The surface that this binder covers on its target, an actinomycete protein of peptidase inhibitor family I36, is assembled from a short stretch of helix, several strands and the loops around them. It mixes exposed aromatic rings with polar side chains, charges and accessible backbone.

Target sequence: MATTETGSGPLRTRSAAVALAGLAVAAGLTATTAGAAQASDSEEHCVLDVSSREYTCHGTPADARQRGQRIADTTGEVIGATVFEDVDYGGSSLTITVPEPCPKNDNVDFWLDLDDHWQNRISSVQTWSTCWVWLYPDSGDRAGPYKENHPDVGDHINDRTVTVGLS

Starting sequence of the 72-residue minibinder: QPPRINSARRTGEQDRLLARLARELGVEFRRAAEAGGSFREPWKHVDRLREEYQIDDDIQQELQEQIFEAMQ

In silico complex, binder last:
Amino acid sequence: MATTETGSGPLRTRSAAVALAGLAVAAGLTATTAGAAQASDSEEHCVLDVSSREYTCHGTPADARQRGQRIADTTGEVIGATVFEDVDYGGSSLTITVPEPCPKNDNVDFWLDLDDHWQNRISSVQTWSTCWVWLYPDSGDRAGPYKENHPDVGDHINDRTVTVGLS
Amino acid sequence: QPPRINSARRTGEQDRLLARLARELGVEFRRAAEAGGSFREPWKHVDRLREEYQIDDDIQQELQEQIFEAMQ
């Protein structure tokens, strides 16, 4: 399954992902380029509390991790997954909490429909709290399960995910 | 080829190895955090070690927890 595709065999460096940055609006654009284009280099590390739907963003991954731990300490929720904009766990990140460690049944127990900000941006994923990650495109076959951290989700789903499932 | 670490039949030697990896990686994560930086490079190192020791997925999650405990 997806675990056989864990970087054990075809772990490729992510040189090809750079080509998409050329689509960035900075080329040939007008006066606001510094703000918009440079903001893409400013990583945000966000946490979604699945129960309250509270969404907070932090300037460093350590702060986002600490926020996730505070949610766990106060609510009993756990971190289920972290998804990343770039391969190799780079770029902005979204940490998703779930109400309990993922039960090992044959179901996808927790779902997150991504907002416009996160849709079609996921390139790498991390699993936590017994969770496996599934990535659903708008059309076509889902990818997964990703049973461990994957520095590259694969060409068939990269930048195409609109919904995350946890199982 | 380094010894494998798997969840079903883990030995005391494998437990000690896992704890050592967690401590060493915890230092790397702490350094990145103190510098206000990305965890990208420490995470890539975790992936290389997972491949080197052929760590199973549930052990990988346990390692990640121990790393952050050691980072504190």

The binder meets this surface mainly with its second and third helices and the loop before the second. Every structure and binding effect described here is computed, and none is measured. Each mutant is built on, and compared with, the best design so far, called the template. Swaps always refer to binder residues.

## Mutant 1: Q61->H

With Q61->H, in the third helix, predicted affinity increases. The glutamine hydrogen-bonds to target T127 and the backbone of S129, T130 and C131, and rests against T127 and W128. Histidine keeps the T127 and T130 bonds and the packing, trades the other backbone bonds for one to T127, and also leans on T130. Nearby, binder Q60 gains bonds to target T127 and N149, and binder D57 no longer sits close to the like-charged E148. A rigid polar ring may settle this region better than a flexible amide. This mutant becomes the template.

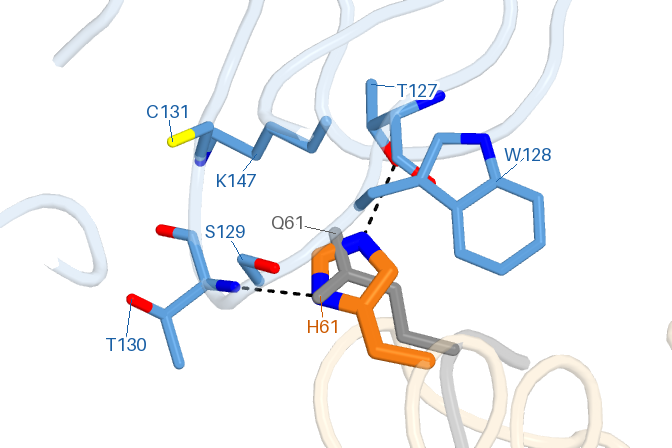
Q61->H beside target T127, W128, S129 and T130, with the old side chain gray, the new one orange and target residues blue. Here and below, any dashes link polar atoms that lie close in one sampled model; only those that persist from model to model count as bonds in the text.

## Mutant 2: E65->Y

The swap E65->Y, one helical turn along, is predicted to bind far better. Glutamate forms a salt bridge with target R65 and lies against W128. Tyrosine gives up the bridge but stays on W128 and hydrogen-bonds to S129 and the backbone of I79. Binder M71 now reaches target R65, while binder R50 loses a backbone bond to N149. An aromatic ring tipped with a hydroxyl apparently suits this spot better than a charge. Y65 joins the template.

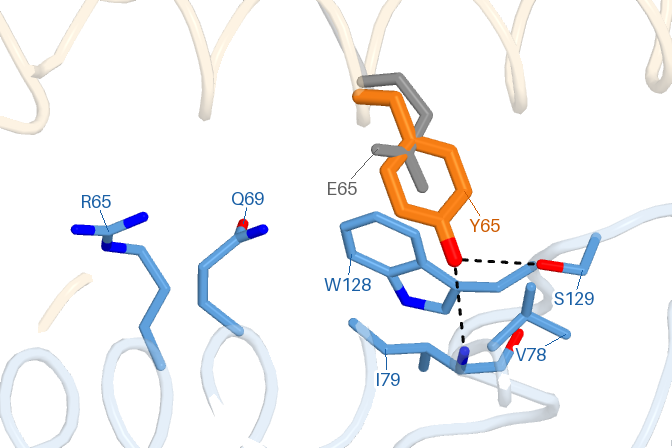
E65->Y among target R65, I79, W128 and S129.

## Mutant 3: Q60->K + F68->Q

Predicted affinity decreases sharply with Q60->K + F68->Q, and no reliable complex emerges. In the template's third helix, Q60 hydrogen-bonds to target N149 and the backbone of T127, while F68 lies against R65 and W128. Lysine cannot accept hydrogen bonds, and glutamine lacks a broad nonpolar face. Either loss could be responsible, and neither swap is kept.

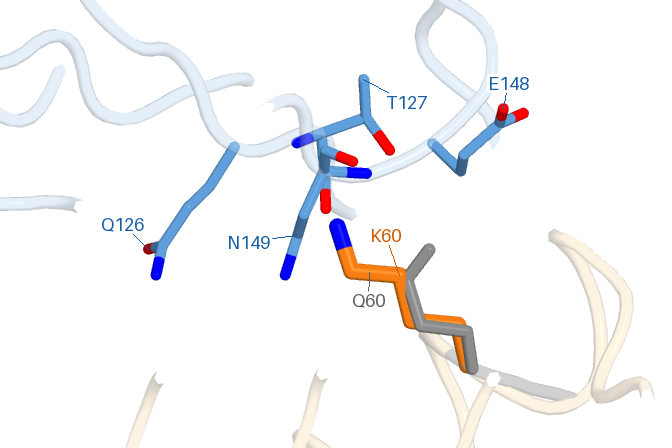
Q60->K overlaid on the template's pose, near target T127, E148 and N149.

## Mutant 4: Q60->H

On its own, Q60->H is predicted to bind far worse, leaving the binder without a convincing placement. Histidine can donate and accept hydrogen bonds, but its shorter, stiffer side chain may be unable to link target T127 and N149 as glutamine does. The same exchange that helps at binder position 61 thus hurts next door. Q60 stays.

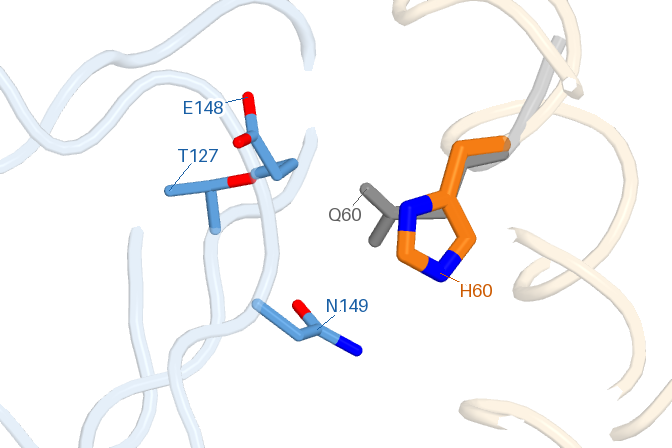
Q60->H overlaid on the template's pose, near target T127, E148 and N149.

## Mutant 5: F68->S + Q72->L

For F68->S + Q72->L, predicted affinity decreases steeply and the pose becomes uncertain. Binder Q72, at the end of the chain, only grazes target R65. The likelier cause is the loss of F68, since serine is too small to cover target R65 and W128, though the pair does not isolate it. The template is unchanged.

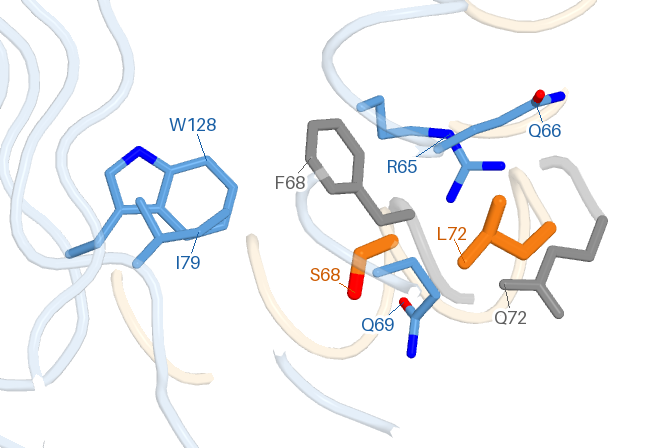
F68->S + Q72->L overlaid on the template's pose, near target R65, I79 and W128.

## Mutant 6: Q60->P + Q64->E

The combination Q60->P + Q64->E is predicted to bind much worse, with no dependable docking. Like Q60, binder Q64 bonds to target N149 and the backbone of T127, and it also touches W128. Glutamate removes its side-chain hydrogen-bond donor, while proline removes the amide at 60 and may distort the helix. Both glutamines are retained.

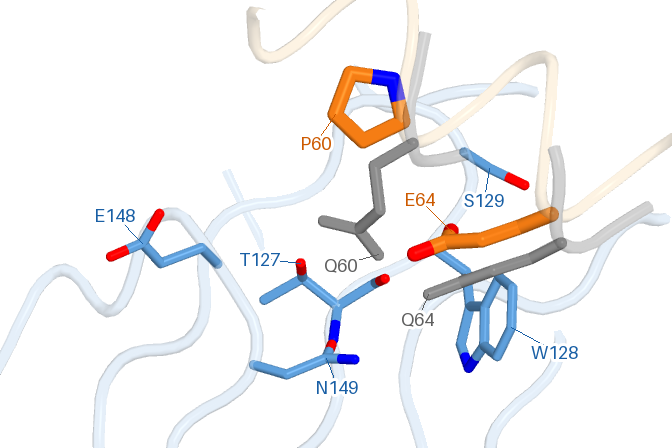
Q60->P + Q64->E near target T127, W128, E148 and N149.

## Mutant 7: F39->W + D57->E

With F39->W + D57->E, predicted affinity increases. In the loop before the binder's second helix, F39 sits on target P61 and A62, and the larger tryptophan extends that contact to R65. In the third helix, glutamate preserves the aspartate's hydrogen bond to target W132 and adds packing against K147, although it comes close to the negative E148. Added contact area plausibly explains the gain, but the credit cannot be divided. Both swaps enter the template.

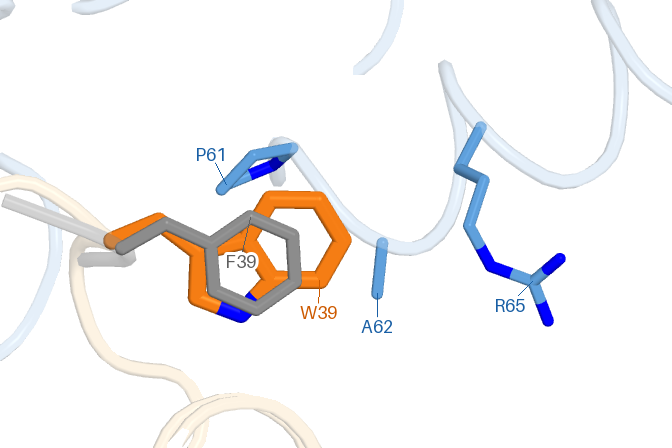
F39->W beside target P61, A62 and R65.

## Mutant 8: G37->L + E57->N

Predicted affinity decreases greatly with G37->L + E57->N. At binder loop position 37, leucine merely brushes target P61, as glycine does. Asparagine at 57 still touches target K147 and avoids the repulsion from E148, but loses the hydrogen bond to W132, and binder Q60 stops packing on N149. The lost bond may matter more than the relieved repulsion, or the loop may need glycine's flexibility. The pair is dropped.

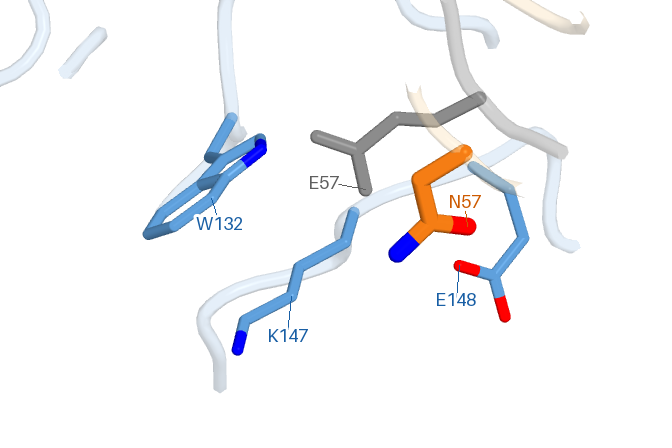
E57->N near target W132, K147 and E148.

## Mutant 9: K44->A + H61->Q

The mutant K44->A + H61->Q is predicted to bind far worse and finds no trustworthy pose. Alanine takes away the long second-helix side chain that rests on target D88, and glutamine undoes the histidine's fit against target T127 through T130. The starting design docks with Q61, so K44 may matter too, but its share is unknown. The template stands.

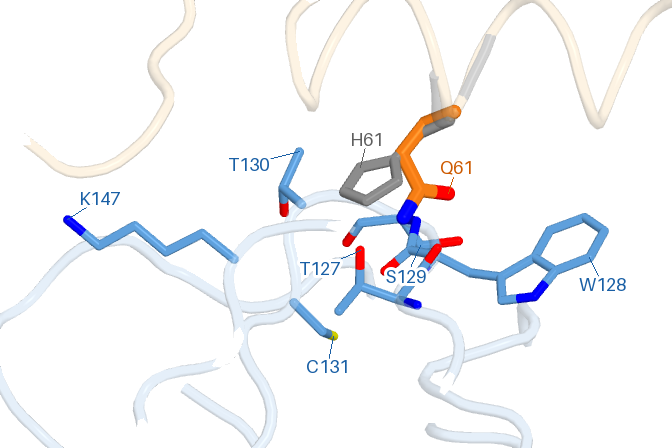
H61->Q overlaid on the template's pose, near target T127, W128, S129 and T130.

## Mutant 10: R50->Y

After R50->Y, in the second helix, predicted affinity is about the same. Arginine lies against target E148, whereas tyrosine only skims N149. Binder D47 gains a bond to N149 and H61 one to the backbone of S129, but Q60 loses its bonds to T127 and E57 leaves K147. These shifts may cancel, and a positive charge at 50 seems dispensable. The template keeps R50.

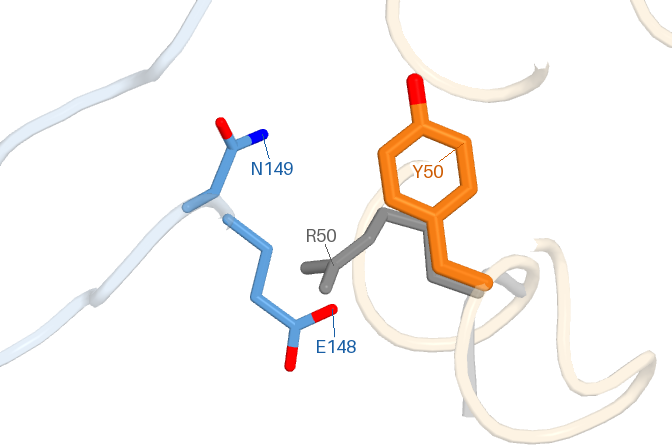
R50->Y near target E148 and N149.

## Mutant 11: K44->Y + E57->F

A large decrease in predicted affinity follows K44->Y + E57->F, with no credible binding arrangement. Tyrosine removes the positive charge beside target D88, and phenylalanine cannot replace glutamate's hydrogen bond to W132. Bulky rings may also fit these polar spots poorly. The two effects cannot be separated, and neither swap is carried forward.

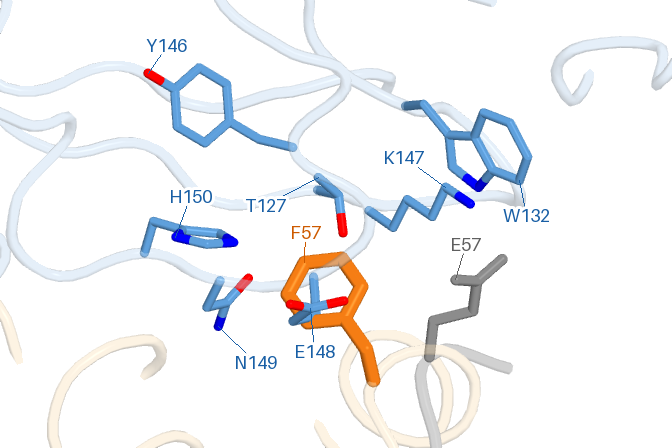
E57->F overlaid on the template's pose, near target W132, K147 and E148.

## Mutant 12: K44->R

Predicted affinity holds steady with K44->R. Arginine rests on target D88 just as lysine does, which suggests that either long, positive side chain serves beside this acidic residue. K44 remains in the template.

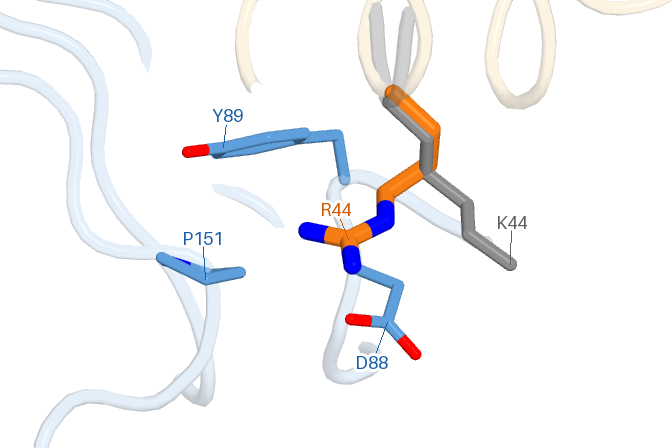
K44->R near target D88, Y89 and P151.

## Mutant 13: L17->A

The swap L17->A leaves predicted affinity essentially unchanged. This position is in the binder's first helix, and neither residue makes lasting contact with the target, so the interface has little to gain or lose. L17 is kept.

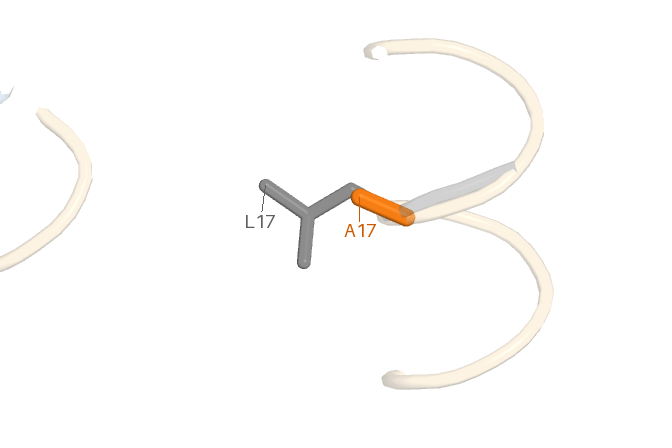
L17->A with the old binder laid onto the new pose and no target residue close enough to be drawn.

## Mutant 14: A35->S + Q64->K

With A35->S + Q64->K, the binder is predicted to bind much worse and has no well-defined position. A35, in the first helix, hardly meets target Q38. Suspicion falls more on position 64, where lysine cannot reproduce an amide's bonding to target T127 and N149, although that swap is not tested alone. Both are discarded.

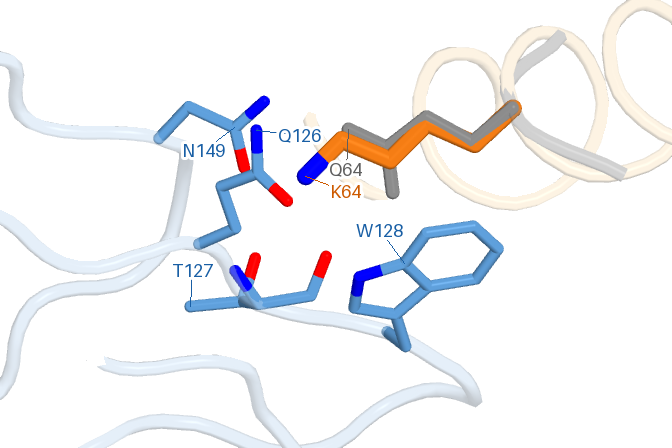
Q64->K overlaid on the template's pose, near target T127, W128 and N149.

## Mutant 15: R50->S

Predicted affinity decreases sharply for R50->S, and the complex can no longer be modelled reliably. Serine is probably too short to reach target E148. Since uncharged tyrosine is tolerated here, lost bulk or weaker helix formation is a likelier explanation than lost charge. R50 stays.

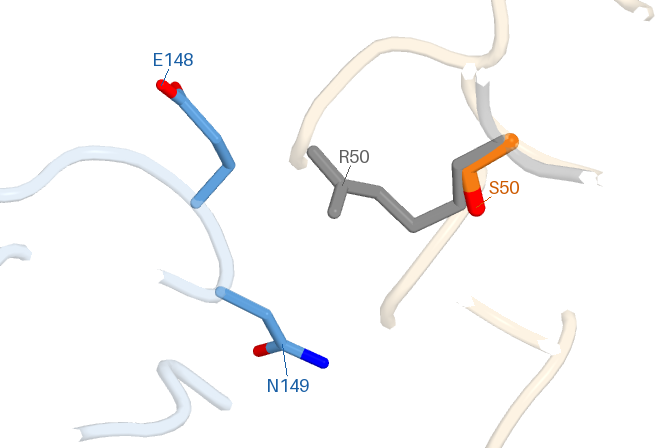
R50->S overlaid on the template's pose, near target E148 and N149.

## Mutant 16: K44->R + R50->W

Together, K44->R + R50->W are predicted to bind worse. R44 still lies on target D88, but W50 makes no stable target contact, and binder Q60 loses its bonds to T127 and the backbone of N149. Because K44->R alone is neutral, tryptophan is the probable cause, so bulk alone appears insufficient at 50. The template is retained.

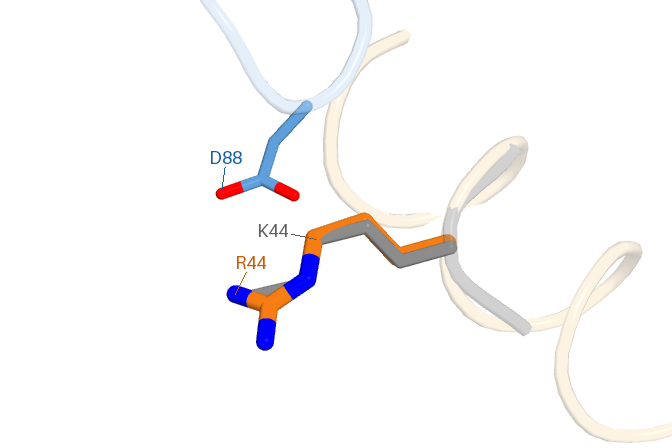
K44->R beside target D88.

## Mutant 17: S38->H

With S38->H, predicted affinity decreases greatly and the docking is unresolved. Binder S38 makes only glancing contact with target A39, so its contacts do not explain the result. A larger side chain might disturb the loop that presents binder W39. The swap is not adopted.

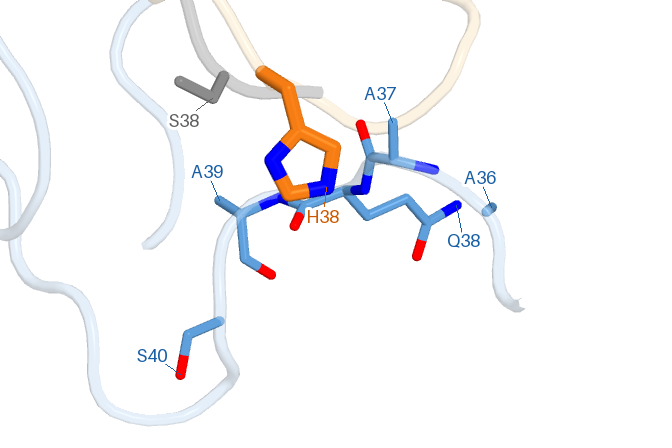
S38->H overlaid on the template's pose, near target Q38, A39 and S40.

## The best design and what the target wants

The best design is mutant 7, which carries F39->W + D57->E + Q61->H + E65->Y. It is predicted to bind far better than the start, with a confidently modelled interface.

Final sequence: QPPRINSARRTGEQDRLLARLARELGVEFRRAAEAGGSWREPWKHVDRLREEYQIDEDIQHELQYQIFEAMQ

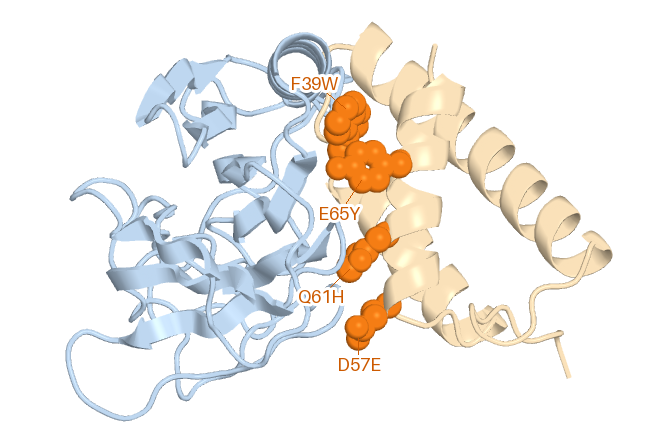
The whole final complex, with the target pale blue, the binder pale orange and side chains that differ from the start as orange spheres.

The predictions favor a binder that surrounds target W128 with rings: W43, H61, Y65 and F68. At binder positions 61 and 65, they favor rings that also hydrogen-bond to nearby backbone and hydroxyl groups, and tyrosine at 65 brings the standout gain despite costing a salt bridge. Binder Q60 and Q64 supply neutral amides that link target T127 and N149. The evidence for keeping them is direct at 60, but comes only from paired swaps at 64, as it does for F68.

Around this center, the favored design places a large aromatic at 39 against target P61, A62 and R65, and an acidic hydrogen-bond acceptor at 57 for W132. It has lysine or arginine at 44 beside target D88, and arginine or tyrosine at 50 near E148 and N149. Binder D47 bonds to target Y89, while R40 and M71 rest on D88 and R65, though none of these, nor W43, is varied.

The predictions argue against replacing Q60, putting serine or probably tryptophan at 50, and putting histidine at 38. More tentatively, they discourage a charge at 64, a small or polar residue at 68, and any swap at 57 that gives up the bond to target W132.